Substitutions in a minibinder against Caldisericum exile methylated-DNA--protein-cysteine methyltransferase

The target was the methylated-DNA--protein-cysteine methyltransferase of Caldisericum exile, or possibly one domain of it.

Target sequence: MNYKICYEEIPLKVYTDGNKIYKIEFLKTCKENNIDFLAEFLKLLKEGRSVFFIDFEKIDPSIRLILETVYKIPYGTVTTYGEISKKVFNTNDYARFVGSALSKNPIPVLIPCHRVIDRNLRLHGFSGGLTLKEKLLKAEGIEIKNGKVDKRFLINL

Starting binder sequence: MSKLSPREKMERLEKYAEFFLEAARRSDEGSEEKDFYEMMFDIFGSLAKRYEKRIAAGGENDENLQRLIDLFLEAGERQREAQQ

Predicted complex (target, then binder):
């Protein structure tokens, strides 16, 4: 089953199996907006509670712990690839692997890989493109100037 | 994999590291495939060393490390099978 929503002018197709969300795709335009599902989506996105949930056991084992760690980044905050590497691997040496893992995220937005930025507070990369990453961050109230996130939004996990 | 002793798990991580090193050597220089195998080699080698140190210190009392080890053992087997 799937739901089409328009989240902050960002068109999403959300795939479910019962109450389990297992995939999100970006669409080109906001033609449909399931309001009842959008309400549950926002509860999950902002508060981490909904009748819907993410089943991490379906995510590839090589990236699962990285994505679980990313999932803990609070709405309206950012962290770095190095901080994720440190939390998962006890070293910041695998920031490149973290970036590769985030490019394979099957549930973008809800697993908030857009909240992961480089050590210079620049957006660096995103599977949907940097324009979309910036739009997602701004929708959360994160300030970006000259391609750089304001330091006050940066957290350590 | 759940039936392996901690020592056997550590040795399996080393075997996967060797597998990825060999896969990297066979990959085209500068390719994304080679970069991936080199990263996997580094990670599996690092995890094997961390796990060996934990075993020598009297056991595996770090739940996060244990979960990471078990996940990467599963990942290594999937990658080996995918190259078959």
């Amino acid at each position: 089953m799937n739901y089409k929503i328009c989240y902050e002018e960002i068109p999403l197709k959300v795939y479910t199996d019962g109450n389990k969300i297992y995939k999100i795709e970006f669409l080109k335009t906001c033609k449909e907006n399931n309001i009842d599902f959008l309400a549950e989506f926002l509860k999950l996105l902002k508060e981490g509670r909904s009748v819907f949930f993410i089943d991490f056991e379906k995510i590839d084992p090589s990236i699962r712990l990285i994505l679980e760690t990313v999932y803990k980044i609070p709405y309206g905050t950012v962290t770095t690839y190095g901080e994720i590497s440190k939390k998962v691997f006890n070293t910041n040496d695998y920031a490149r692997f973290v970036g590769s893992a985030l490019s394979k995220n099957p549930i973008p937005v809800l697993i908030p890989c857009h909240r992961v930025i480089d050590r210079n507070l620049r957006l660096h990369g995103f599977s949907g493109g940097l324009t979309l990453k910036e739009k997602l961050l701004k929708a959360e109230g994160i300030e970006i100037k000259n391609g750089k996130v304001d330091k006050r939004f940066l957290i350590n996990l | 994999m759940s039936k392996l002793s901690p020592r056997e798990k550590m040795e399996r991580l080393e075997k996967y590291a060797e597998f990825f090193l060999e896969a990297a050597r066979r990959s085209d220089e500068g390719s994304e495939e080679k970069d991936f195998y080199e990263m996997m080699f580094d990670i599996f080698g690092s995890l094997a060393k961390r796990y060996e140190k934990r075993i020598a210190a009297g056991g595996e009392n770090d739940e996060n490390l244990q979960r990471l080890i078990d996940l990467f053992l599963e990942a290594g087997e999937r990658q080996r099978e995918a190259q078959q």

All the structures and binding effects described here were predicted by computation, and none was measured.

1. The first variant made one substitution in the binder, D35R, in helix 2, where the aspartate only grazed target R96. The result was a predicted loss. The new arginine put its positive charge close to that of R96, so repulsion in place of a weak attraction is the likely reason. The starting design remained the current lead.

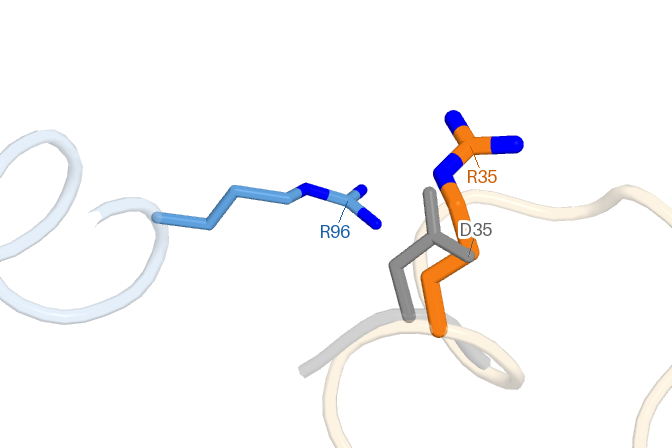
D35R next to target R96, with the old side chain in gray, the new one in orange and the target in blue. Each close-up shows one of several predicted models, with close polar atoms joined by dashes; the text follows the consensus of the predictions, so the two can differ.

2. Next came I43V in helix 2, with R67Y, F72G and A75E in helix 3. I43 had rested on target Y94 and F97, R67 had formed a salt bridge with target E68, F72 had packed against target S62, F89 and F97, and A75 had sat on target P61 and S62. Together they gave a large predicted loss, and the binder could not be placed with confidence. Deleting an aromatic ring, removing a charge pair and putting a carboxylate in a small packing site could each have hurt, but their effects could not be separated.

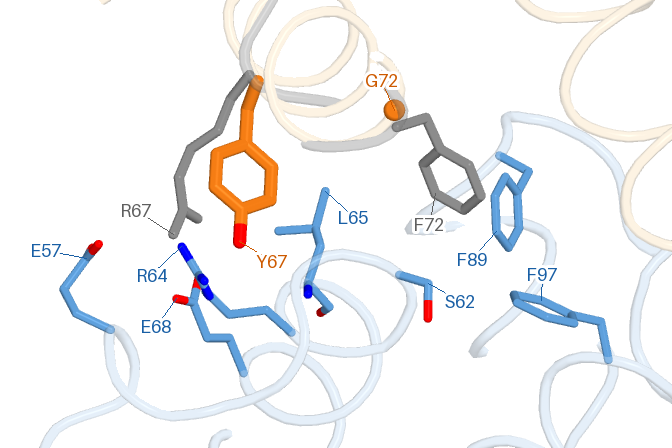
R67Y and F72G laid onto the earlier design's pose, with target residues including S62, E68, F89 and F97.

3. R67S changed only the binder arginine that paired with target E68. A large predicted loss followed. Serine made no lasting contact with the target, and a new contact between binder I43 and target F89 did not compensate. Being short and neutral, serine cannot replace the salt bridge, which suggests that this charge pair was an important part of the interface.

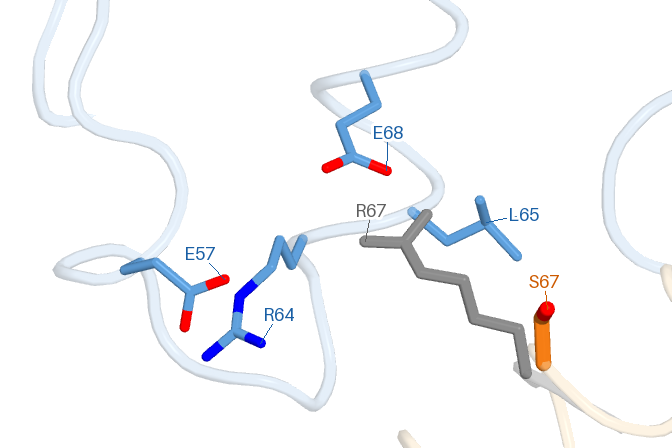
R67S with target E57, R64, L65 and E68.

4. This variant combined D42I, I43M and S46L in helix 2 with R78V in helix 3. D42 and S46 had only brushed target Y94, I43 had packed on Y94 and F97, and R78 had lain against target P61. The predicted loss was large, and no reliable binding mode emerged. Three reshaped hydrophobic side chains may have crowded Y94, or valine may have been too short to reach P61, but there were no dependable contacts to check either idea against.

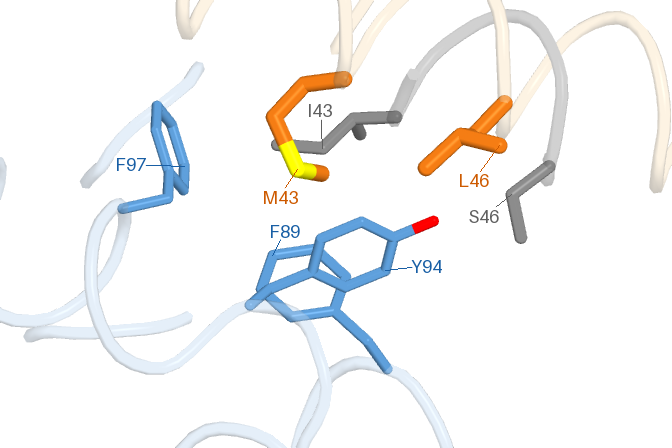
I43M and S46L with target F89, Y94 and F97.

5. D42E lengthened the helix 2 acid at the edge of target Y94, while E74Y replaced a helix 3 glutamate that packed on target P61. The pair produced a large predicted loss. E42 still only skimmed Y94 and Y74 still packed on P61, so the contacts did not explain the result. One possibility is that E74 had offered a useful negative charge near target R64.

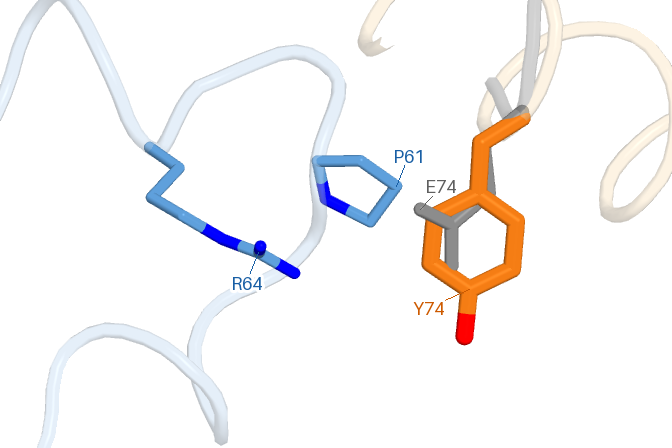
E74Y with target P61 and R64.

6. Two aromatic residues went into helix 3 through L68Y and R78W. Binder L68 had nestled among target L65, V88 and F89, and R78 had touched target P61. This variant showed a large predicted loss. Y68 kept L65 and hydrogen-bonded to the V88 backbone but no longer packed on V88 or F89, while W78 covered target D60 and P61. Binder F36, D42 and I43 picked up contacts with target F97, Y94 and F89, respectively. However, binder R50 lost its hydrogen bond to the F89 backbone, R67 lost its salt bridge, and F72 came away from target S62. The bulkier rings probably shifted the binder, trading established interactions for less useful ones.

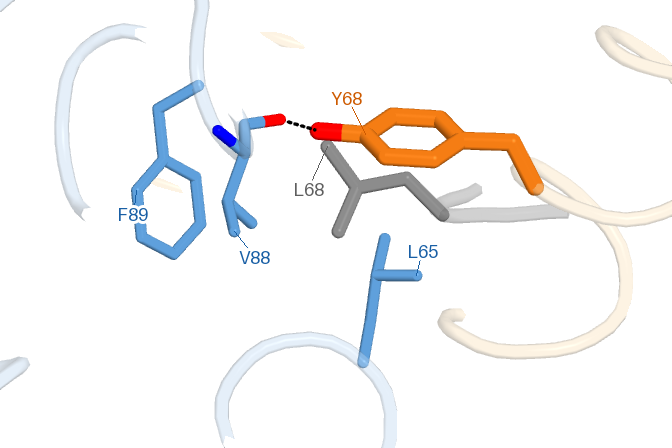
L68Y with target L65, V88 and F89.

7. S46G removed the side chain of a helix 2 serine that had only slight contact with target Y94. It brought a predicted gain, and this variant became the current lead. Glycine also made little contact with Y94, so the contacts at this position offered no explanation. Glycine usually costs some helix stability, but here the extra room may have let the helix settle better against the tyrosine.

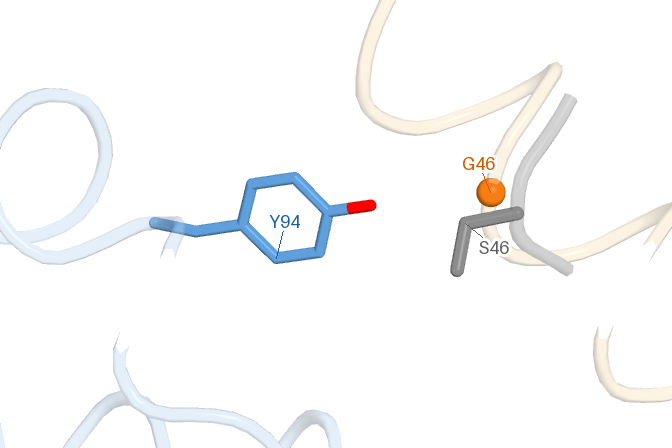
S46G beside target Y94.

8. On the S46G background, L47F in helix 2 was tried with R67F, F72Q and A75E in helix 3. L47 had been in marginal contact with target F89, R67 had paired with target E68, F72 had packed on target S62, F89 and F97, and A75 had sat against target P61 and S62. The outcome was a large predicted loss, with no trustworthy placement of the binder. Losing the salt bridge had already been costly in variant 3 and may have been enough here, although the other three substitutions could have added to it.

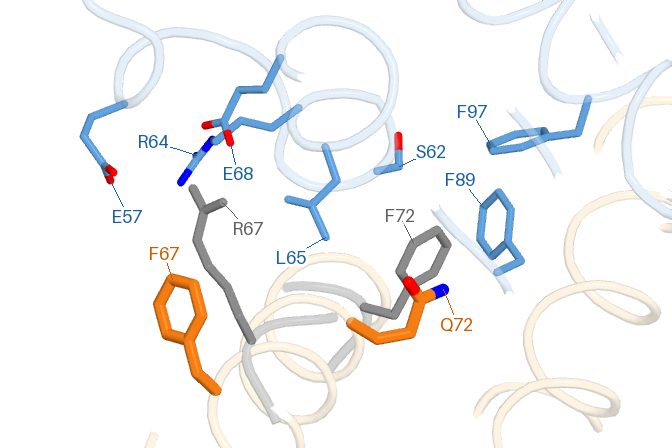
F72Q and R67F laid onto the earlier design's pose, with target residues including S62, E68, F89 and F97.

9. M39L in helix 2 was combined with R67D, L71F and F72L in helix 3. In the current lead, M39 packed on target R96 and F97, and L71 on target P61, R64 and L65. R67 held the salt bridge to target E68, and F72 lay against target S62, F89 and F97. These substitutions led to a large predicted loss and left the binding mode uncertain. R67D is an obvious suspect, since it would set one acid against another, but the three hydrophobic swaps also altered shapes at packed positions.

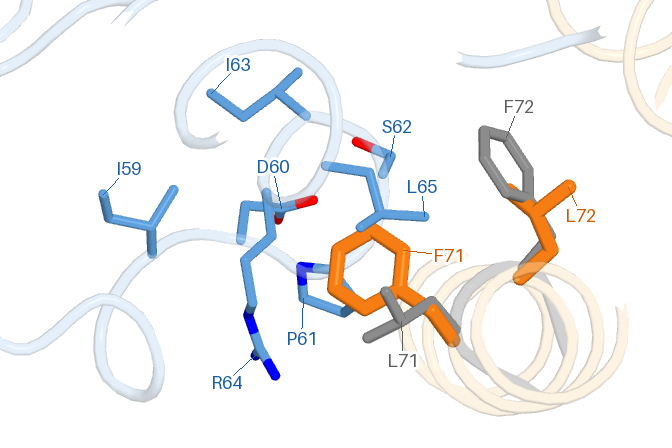
L71F and F72L laid onto the earlier design's pose, with target residues including P61, S62, R64 and L65.

10. M39L was then tested alone, replacing the methionine that spanned target R96 and F97. There was a predicted loss. Leucine kept the contact with F97 but gave up R96. The two side chains are similarly hydrophobic, so the longer, unbranched reach of methionine was probably what mattered.

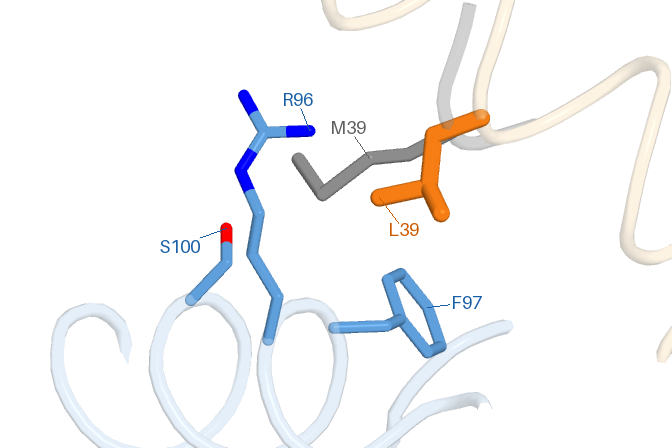
M39L with target R96, F97 and S100.

11. This variant carried D42E in helix 2 and L68A, F72Y and A75E in helix 3. In the current lead, D42 shared a backbone hydrogen bond with target Y94. Binder L68 packed on target L65, V88 and F89, F72 on target S62, F89 and F97, and A75 on target P61 and S62. The combination registered a large predicted loss, and no convincing complex was obtained. Alanine could have left a cavity at position 68, while the new hydroxyl and carboxylate in helix 3 may have lacked room or polar partners. A75E had now been in three variants with large predicted losses, but never by itself.

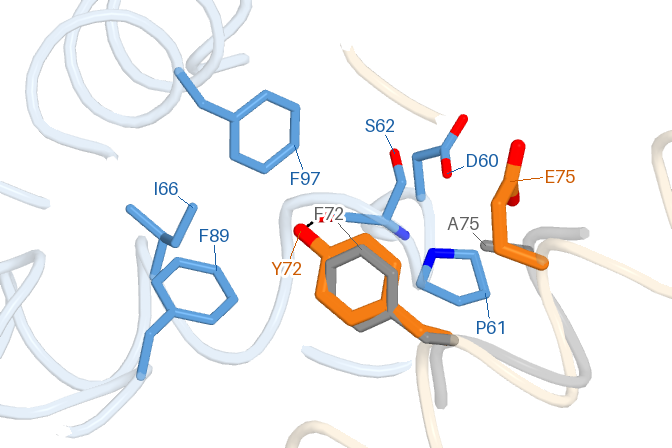
F72Y and A75E with target residues including P61, S62, F89 and F97.

12. F36W and I43V both fell in helix 2, where F36 had just reached target K104 and I43 had packed on target Y94 and F97. The pair gave a predicted gain and joined S46G in the current lead. W36 packed on target F97, S100 and K104, V43 added target F89 to its two existing partners, and binder M39 gained target S100. The larger indole probably covered surface that phenylalanine had missed, and the smaller valine may have allowed a closer fit, though neither was tested alone. Since I43V was also in variant 2, that earlier predicted loss more likely came from its helix 3 substitutions.

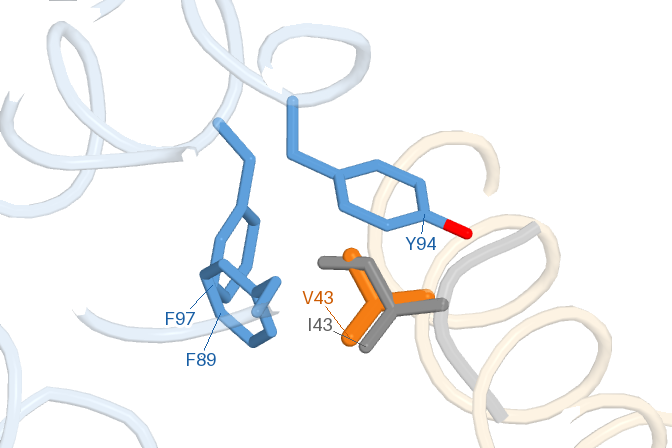
I43V with target F89, Y94 and F97.

13. I69V shortened a helix 3 side chain that had no persistent contact with the target. Predicted binding was essentially unchanged, and the substitution was not kept. Valine made no such contact either, as might be expected for a conservative swap outside the binding surface.

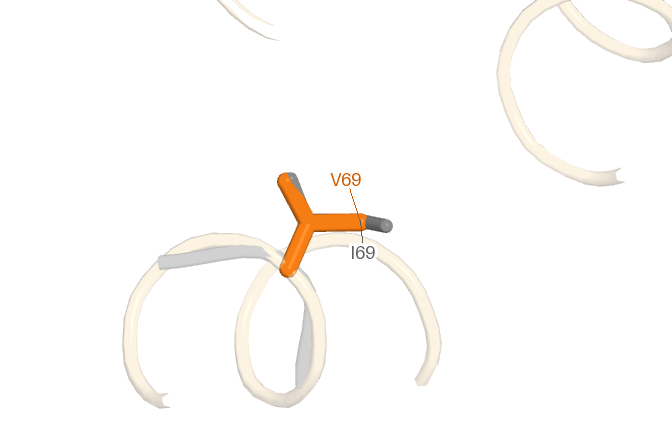
I69V, with no target residue near enough to be drawn.

14. D42M replaced the helix 2 aspartate, which at this stage touched target Y94 only lightly, and F72Q replaced the helix 3 ring packed on target S62, F89 and F97. A predicted loss resulted. M42 remained peripheral to Y94, while Q72 hydrogen-bonded to the S62 backbone and lost the ring's packing. The likeliest reading is that one hydrogen bond did not make up for the aromatic contacts, although D42M may have contributed.

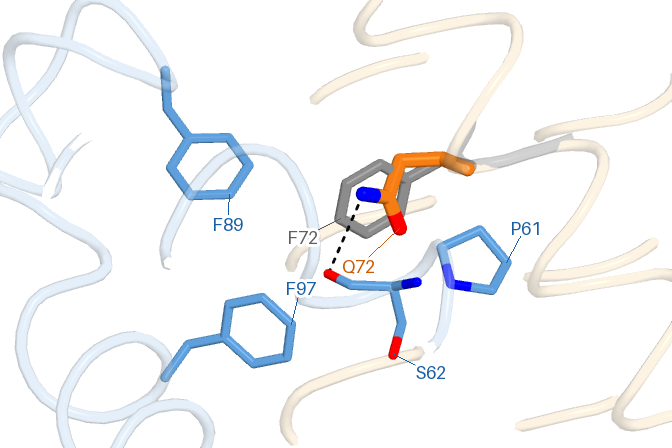
F72Q with target P61, S62, F89 and F97.

15. F19M in helix 1 was combined with N64H, Q66I and D70N in helix 3. None of the four original residues had a sustained contact with the target. The variant delivered a predicted gain, and all four substitutions were carried forward. Binder H64 packed on target L65 and hydrogen-bonded to the backbone of target K87 and V88, while binder W36 gained target I63. M19, I66 and N70 stayed out of regular contact. Histidine, whose ring can both pack and hydrogen-bond, is the most plausible source of the gain, but indirect effects from the other three cannot be excluded.

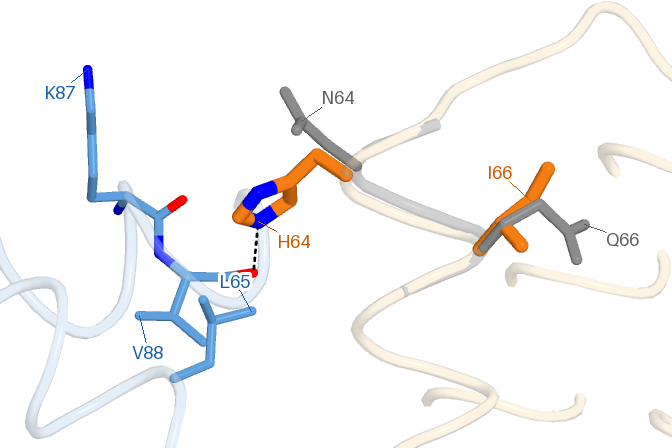
N64H and Q66I with target L65, K87 and V88.

Variant 15 was the best design overall. It carried F19M, F36W, I43V, S46G, N64H, Q66I and D70N, had a confidently modelled interface, and showed a large predicted gain over the start.

Final binder sequence: MSKLSPREKMERLEKYAEMFLEAARRSDEGSEEKDWYEMMFDVFGGLAKRYEKRIAAGGENDEHLIRLINLFLEAGERQREAQQ

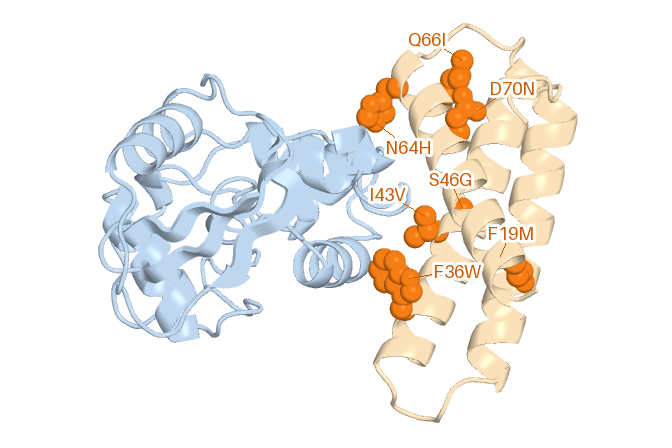
The whole final complex, with the target in pale blue, the binder in pale orange and the side chains that differ from the start as orange spheres.

For this target, the predictions favored a hydrophobic center over its F89, Y94 and F97, supplied by binder M39, M40, V43, L68 and F72. Position 39 preferred methionine to leucine, and every variant that replaced L68 or F72 lost ground, though always with other substitutions present. Tryptophan at 36, paired with valine at 43, extended the packing toward target S100, A101 and K104. Glycine suited position 46 beside target Y94, while binder L71, E74, A75 and R78 covered target P61.

Around that center, the predictions favored matched charges, above all binder R67 against target E68, and also binder D35 against target R96, which formed a salt bridge in the final model. Binder R50 and H64 supplied hydrogen bonds to the target backbone at K87 to F89. The clearest things to avoid were losing the arginine at 67, adding a positive charge at 35 and shortening the reach at 39. Evidence from combined substitutions also argued, less firmly, against a glutamate at 75, new aromatic bulk at 68, 74 or 78, and a polar or small residue at 72.